User: The target is a bacterial phage-related protein.

Target sequence: MKEFTAYIGEKFTIEWYSDEKEKSDVLDYFNELPDDLKIRTLVLFKKFADIGEIKDKTKFNFEGDSIFAFKPIPHRFLCFFVKGKKIIITNAFVKKTDKLPKNEKIRAIKRREDYETRSKKGIYY

Starting minibinder: EEVSKEDLKKEFDKLRDEYRKSSSSSSSSAFKKKAIKLLMIIIKNNYNRLVTLFLKEFDVEEILDLE

Predicted complex (target, then binder):
């Protein structure tokens, strides 16, 4: 199984979610970003993964249902926390309105459920 | 475009040593361009350990003139 590590911090390891075919739509999204936005995204990952928090809600925020968001404007990367000091980045999108798109939050929740299911079966890693 | 991880580590070590030795040299446009180029290659090739080292060694916001 391929490793989809985004950043290894002092407090957390951040990983890109991958499906059962070992594909990561969110990693593909990241790889298509302009260079400056790739760096801004990684800087946010580094800050959270090394320090364990980002208090500025414009950069990192709780979205409900145990889903969180890194916010390298105008993009948002949804994620969830996993036992063992890991954060899994599930999906990303451009926020075009003030509201979180319902389909993107649902996708994050479904990918969390898939991660948890496959991890318990020992077939995610 | 397959680039040796060992070759990229050597380039990282050279850049890190240059960065540590001189604050004025590390502020130059030439240095910043080398740093950006190396980081993008490392990211593209998914060398996650080198990405982590790069982000720990360099103030990337300063080097890349980010806010």
């Amino acid at each position: 199984m391929k490793e989809f590590t985004a950043y290894i911090g002092e407090k957390f390891t951040i990983e890109w979610y991958s499906d059962e075919k070992e594909k990561s739509d969110v990693l593909d999204y990241f790889n298509e970003l302009p260079d400056d936005l790739k760096i801004r995204t990684l800087v946010l990952f580094k800050k959270f993964a090394d320090i364990g928090e980002i208090k500025d809600k414009t950069k990192f925020n709780f979205e409900g249902d145990s889903i969180f968001a890194f916010k390298p404007i105008p993009h948002r990367f949804l994620c969830f926390f996993v036992k063992g000091k890991k954060i899994i980045i599930t999906n990303a999108f451009v926020k075009k309105t003030d509201k979180l798109p319902k389909n993107e939050k649902i996708r994050a929740i479904k990918r969390r459920e898939d991660y948890e299911t496959r991890s318990k079966k020992g077939i995610y890693y | 475009e397959e680039v040796s991880k060992e070759d990229l580590k050597k380039e990282f070590d050279k850049l890190r040593d240059e960065y540590r030795k001189s604050s004025s040299s590390s502020s130059s446009s030439a240095f910043k361009k080398k740093a950006i180029k190396l980081l993008m290659i490392i990211i593209k090739n998914n060398y996650n350990r080198l990405v982590t080292l790069f982000l720990k060694e360099f103030d990337v916001e300063e080097i890349l003139d980010l806010e």

Expert: All structures and binding effects here come from computed models of the complex, not from measurements.

User: What does T52A/L64V do?

Expert: Binder Thr52 touches target Tyr7 and Ile8 and hydrogen-bonds to the Ile8 backbone, while binder Leu64 rests on target Ile39. Predicted binding is essentially unchanged, so the start remains the running best. Ala52 keeps only Tyr7, Val64 still meets Ile39, and binder Lys56 loses its salt bridge to target Asp50. These losses appear tolerable in this pairing.

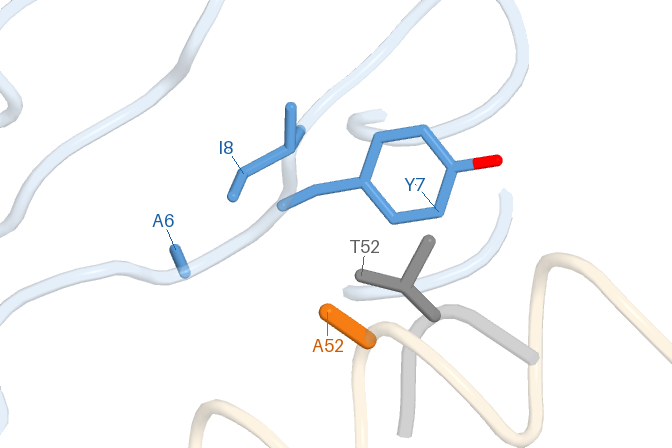
T52A is shown with the old side chain in gray, the new one in orange, and target Ala6, Tyr7 and Ile8 in blue. Here and below, any dashes link polar atoms that lie close in one sampled model; the text counts only contacts that most of the models share.

User: And L55F/E67F?

Expert: Binder Leu55 lies against target Tyr7, Leu42 and Lys46, and binder Glu67 grazes target Arg40. Predicted affinity falls, and the mutant is dropped. Phe55 adds target Val43, but Phe67 finds no lasting partner and binder Leu66 loses Arg40. The ring at 55 may crowd its site, or the binder's tail may be unsettled.

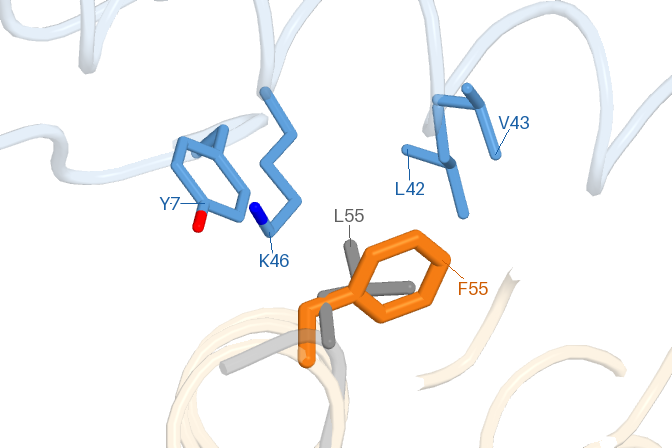
L55F is shown with target Tyr7, Leu42, Val43 and Lys46.

User: How does N48T/E61D fare?

Expert: Binder Asn48 hydrogen-bonds to the backbone of target Thr5. Binder Glu61 touches target Val43 and forms a salt bridge with Lys47. Predicted binding stays about level, and neither edit is kept. Thr48 preserves the hydrogen bond and adds target Ala6, while the shorter Asp61 loses its partners and binder Leu66 leaves target Arg40. Gains and losses may offset each other.

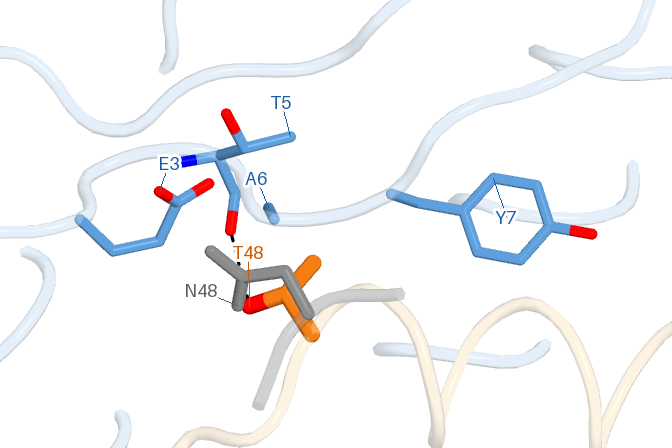
N48T appears beside target Glu3, Thr5, Ala6 and Tyr7.

User: What about N46G/L64M?

Expert: Asn46, in a binder loop, just brushes target Glu3, and binder Leu64 contacts target Ile39. Predicted affinity rises, making this the running best. The new residues have the same partners, so their contacts do not explain the gain. Glycine might ease the loop's turn, or flexible methionine might fit Ile39 better.

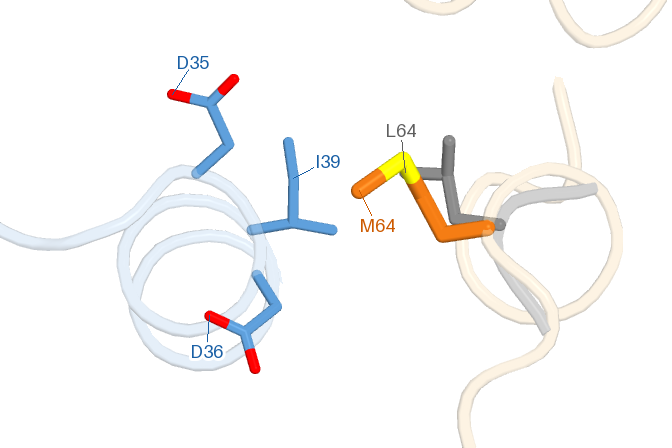
L64M is shown near target Asp35, Asp36 and Ile39.

User: What happens with N48L/T52I?

Expert: In the running best, binder Asn48 hydrogen-bonds to the target backbone at Glu3 and Thr5, as Thr52 does at Ile8. This mutant is predicted to bind more weakly and is set aside. Leu48 touches only Thr5, Ile52 only target Tyr7, and binder Lys56 loses its salt bridge to target Glu10. The backbone bonds are gone, suggesting that these hydrocarbon side chains cover polar groups without satisfying them.

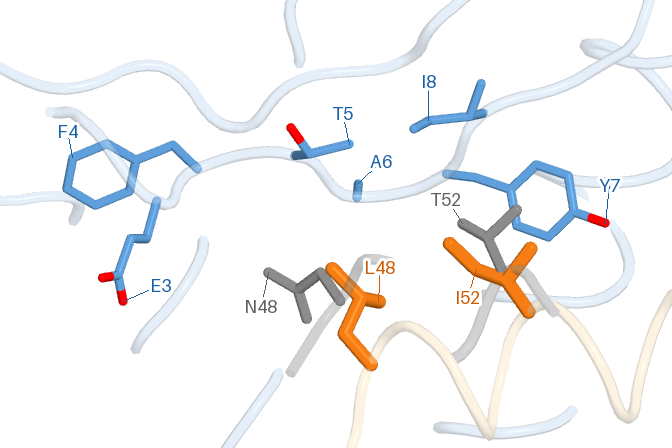
N48L/T52I is shown along the target stretch from Glu3 to Ile8.

User: And T52Y alone?

Expert: It replaces the binder threonine that touches target Tyr7 and bonds to the Ile8 backbone. Predicted affinity falls sharply, so Thr52 stays. Tyr52 contacts both residues but makes no hydrogen bond, and binder Lys56 no longer leans on Tyr7. The ring is probably too large here, with its hydroxyl too far out to stand in for threonine's.

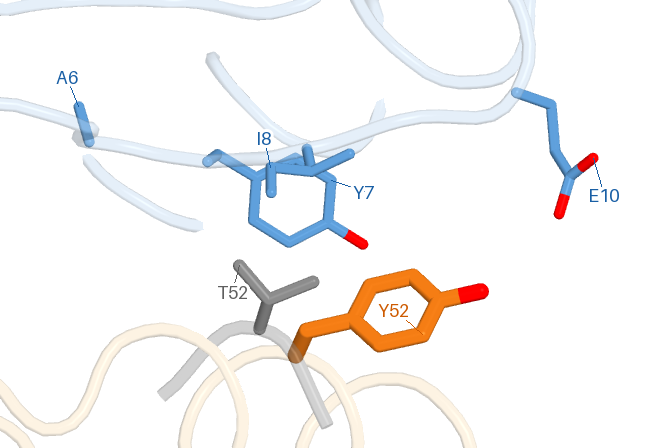
T52Y appears with target Ala6, Tyr7, Ile8 and Glu10.

User: What comes of T52V/L66V?

Expert: Binder Thr52 sits against target Tyr7 and Ile8, and Leu66, in the binder's tail, touches target Arg40. Predicted binding is reduced, and the running best stands. Val52 retains only Tyr7, Val66 disengages, and binder Lys56 loses its salt bridges to target Glu10 and Asp50. Valine has threonine's shape without its hydroxyl. Since alanine appears tolerated, nonpolar bulk beside the target backbone may cost more than the missing bond alone, though L66V could also be responsible.

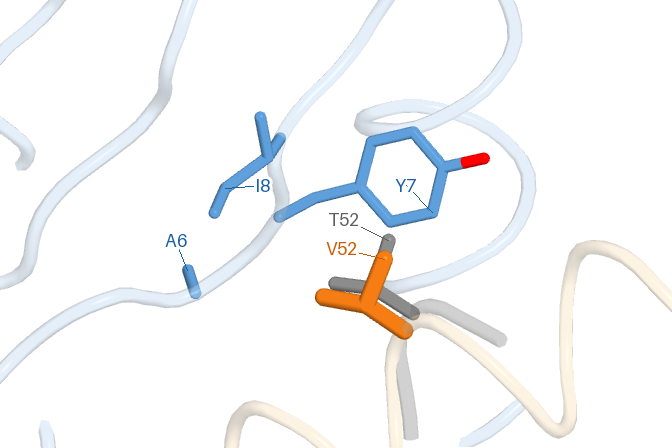
T52V is shown beside target Ala6, Tyr7 and Ile8.

User: How about G46A/K56A?

Expert: Binder Gly46 skims target Glu3. Binder Lys56 hydrogen-bonds to target Tyr7 and the Ile8 backbone, and pairs with the charges of Glu10 and Asp50. The edits are expected to hurt and are not kept. Ala46 has no stable contact, and Ala56 only grazes target Lys46. Losing lysine's polar network is the likely cause, although removing the loop glycine may contribute.

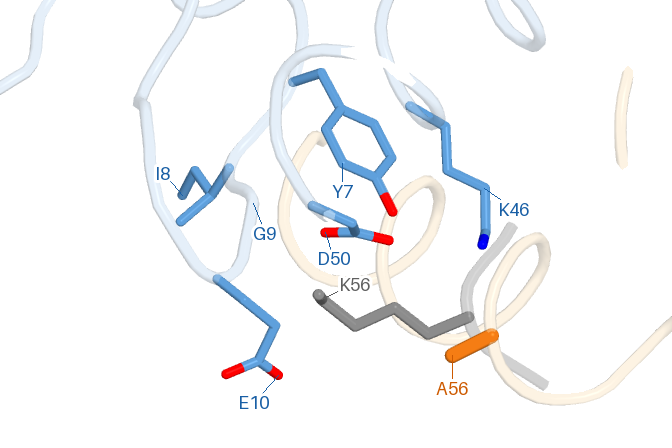
K56A is shown with target Tyr7, Ile8, Glu10, Lys46 and Asp50.

User: What does K33T/N48S do?

Expert: Binder Lys33 has no regular target partner, while Asn48 bonds to the backbone of target Glu3 and Thr5. Predicted binding is stronger, and both edits join the running best. Thr33 remains out of contact, and Ser48 hydrogen-bonds to Glu3 and touches Thr5. A small polar residue may suit this stretch, but an indirect effect of Thr33 cannot be excluded.

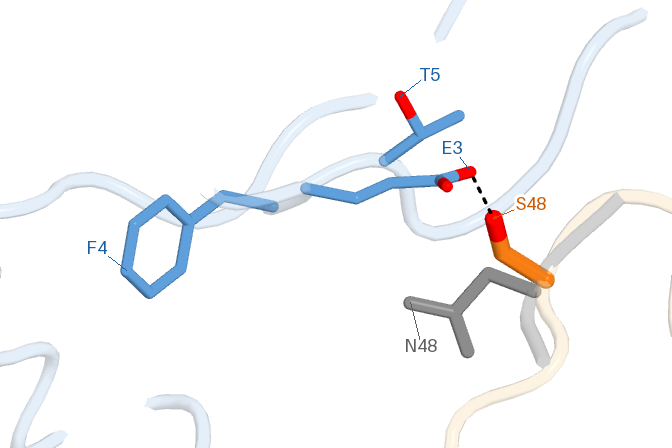
N48S appears next to target Glu3, Phe4 and Thr5.

User: And M64R?

Expert: Binder Met64 lies on target Ile39. The mutant is predicted to bind more tightly and becomes the running best. Arg64 keeps Ile39 and adds a salt bridge to target Asp36. With only this edit made, the gain belongs to arginine, probably because its long stem preserves the nonpolar contact while its charged tip reaches the acid.

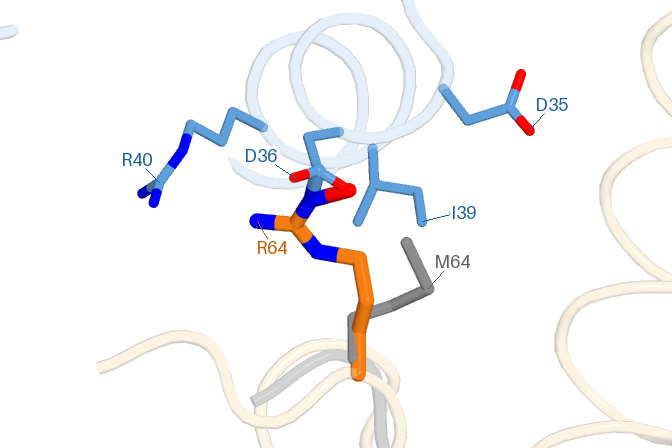
M64R is shown with target Asp35, Asp36, Ile39 and Arg40.

User: What about E61R/L66T?

Expert: Binder Glu61 touches target Val43, and binder Leu66 rests against target Ile39 and Arg40. Predicted binding is much weaker, so both edits are discarded. Neither new residue holds a target contact, and binder Lys56 stops leaning on target Tyr7. Threonine may be too short and polar to anchor the tail, and Arg61 may be repelled by target Lys47. Their shares cannot be separated.

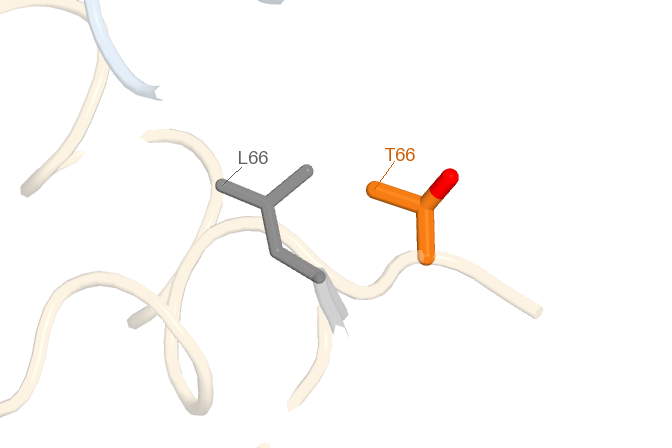
L66T is shown with the old binder laid onto the new pose and no target residue near enough to draw.

User: How does L39F/K44A turn out?

Expert: Binder Leu39 only just reaches target Ile39, and binder Lys44 makes no lasting contact. Predicted binding is improved, and the pair is carried forward. Phe39 now sits against Ile39, Ala44 stays off the target, and binder Met40 gains a contact with target Lys38. The larger ring plausibly fills space that leucine leaves open, though K44A may also play a part.

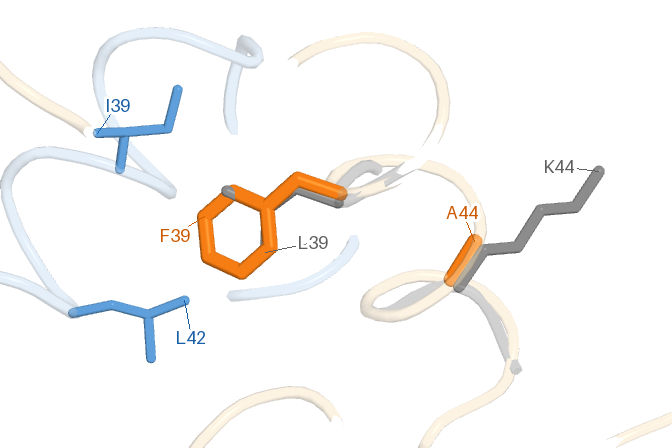
L39F/K44A appears with target Ile39 and Leu42.

User: What happens with M40Y/V60F?

Expert: Binder Met40 lies along target Asp35, Lys38 and Ile39, and binder Val60 also meets Ile39. Predicted affinity falls steeply, and the mutant is rejected. The prediction cannot place this binder reliably, so its new contacts are unknown. Extra rings around Ile39 may overfill an already snug site.

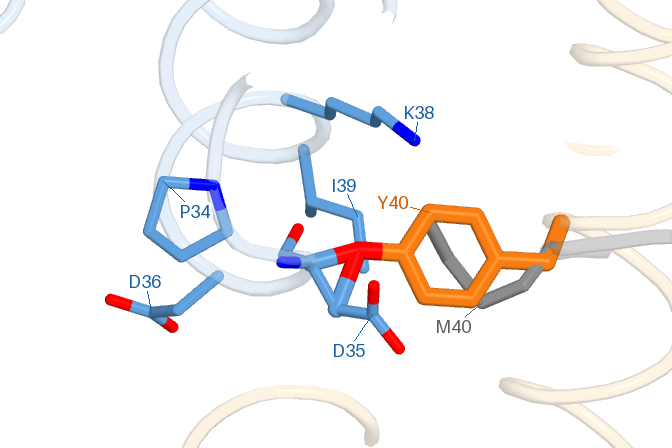
M40Y is shown near target Pro34, Asp35, Asp36, Lys38 and Ile39.

User: And M40L/E67N?

Expert: Binder Met40 spans target Asp35, Lys38 and Ile39, while binder Glu67 makes a backbone hydrogen bond to target Arg40. Weaker binding is predicted, leaving the running best in place. Leu40 misses Lys38, and Asn67 loses the bond. Binder Ile36 gains Ile39, but binder Leu55, Val60 and Leu66 lose target Leu42, Ile39 and Asp36, respectively. Either edit could be shifting how the binder sits.

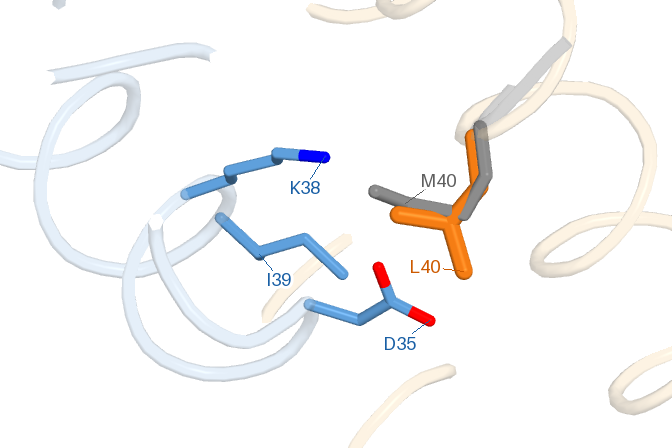
M40L is shown with target Asp35, Lys38 and Ile39.

User: What about M40L/D65G?

Expert: The same methionine is replaced, now along with binder Asp65, a tail residue with no consistent target partner. Predicted affinity falls, and neither edit is kept. Leu40 again misses target Lys38, and Gly65 makes no stable contact. Binder Arg49 loses target Ile8, binder Leu55 loses target Leu42, and the bond from binder Glu67 to target Arg40 disappears. Leucine may fit less well, and glycine may loosen the tail.

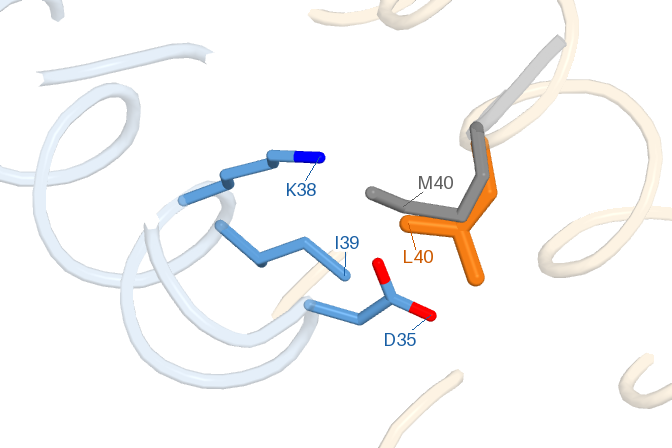
M40L appears beside target Asp35, Lys38 and Ile39.

User: And M40L/Y47S?

Expert: Here Met40 changes along with binder Tyr47, a loop residue that does not regularly touch the target. Predicted binding is reduced, so this mutant is also dropped. Leu40 keeps only target Asp35 and Ile39, Ser47 brushes target Glu3, and binder Ile36 gains Ile39. Binder Arg49, Leu55 and Lys56 no longer rest against target Ile8, Leu42 and Tyr7, respectively. M40L is never tried alone, but the recurring losses at Lys38 and Leu42 suggest that branched leucine cannot match methionine's reach and flexibility.

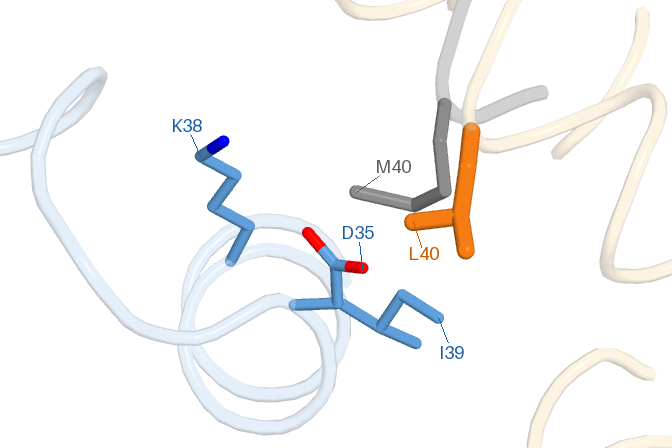
M40L is drawn against target Asp35, Lys38 and Ile39.

User: What does K14E do?

Expert: Lys14, in the binder's first helix, has no lasting target contact. Predicted binding is about the same, and the edit is not adopted. Glu14 is likewise out of contact, although binder Arg49 loses target Ile8. The charge reversal is probably too far from the interface to matter much.

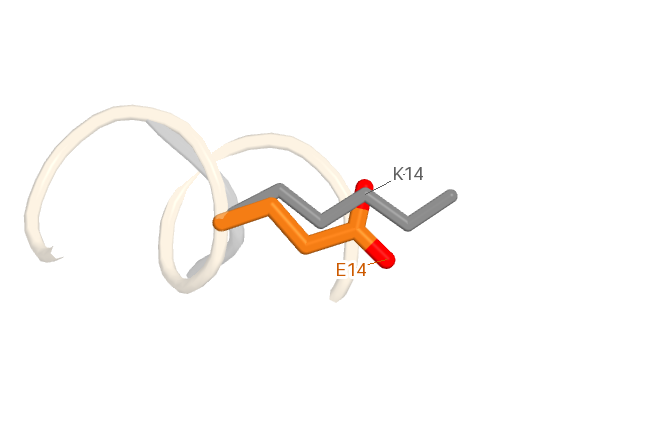
K14E is shown with no target residue close enough to draw.

User: Which design is best overall?

Expert: The running best, carrying K33T/L39F/K44A/N46G/N48S/L64R, is predicted to bind far more tightly than the start, with a confidently modelled interface.

Its sequence: EEVSKEDLKKEFDKLRDEYRKSSSSSSSSAFKTKAIKLFMIIIANGYSRLVTLFLKEFDVEEIRDLE

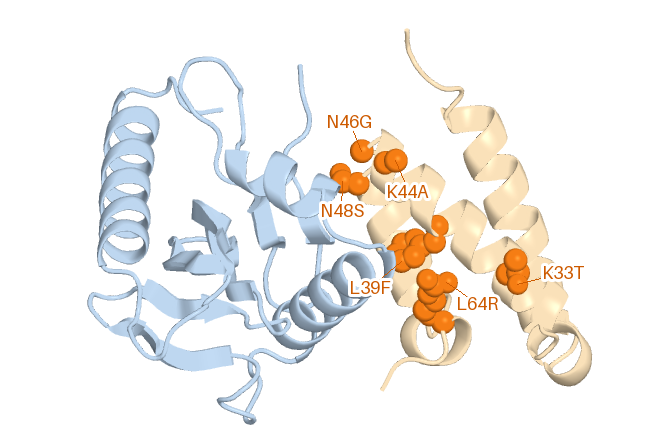
The whole final complex shows the target in pale blue and the binder in pale orange, with side chains that differ from the start as orange spheres.

User: What does this target want from a binder?

Expert: The predictions favor close nonpolar cover of target Ile39, supplied by binder Phe39, Met40, Val60 and Leu66, with binder Ile43 and Leu55 covering neighboring target Leu42. A ring appears to suit binder position 39, and a long, flexible side chain position 40.

Along the target stretch from Glu3 to Ile8, they favor small polar residues: serine at binder position 48, and threonine at 52 to bond with the backbone. They also favor long, positive side chains facing the target's acids, with binder Lys56 reaching Glu10 and Asp50, and binder Arg64 reaching Asp36.

The clearest thing they disfavor is tyrosine at binder position 52. With less certainty, because the edits come in pairs, they argue against valine or isoleucine at 52, leucine at 40 or 48, rings at 40, 55 or 60, removing Lys56, arginine at 61, and shortening Leu66.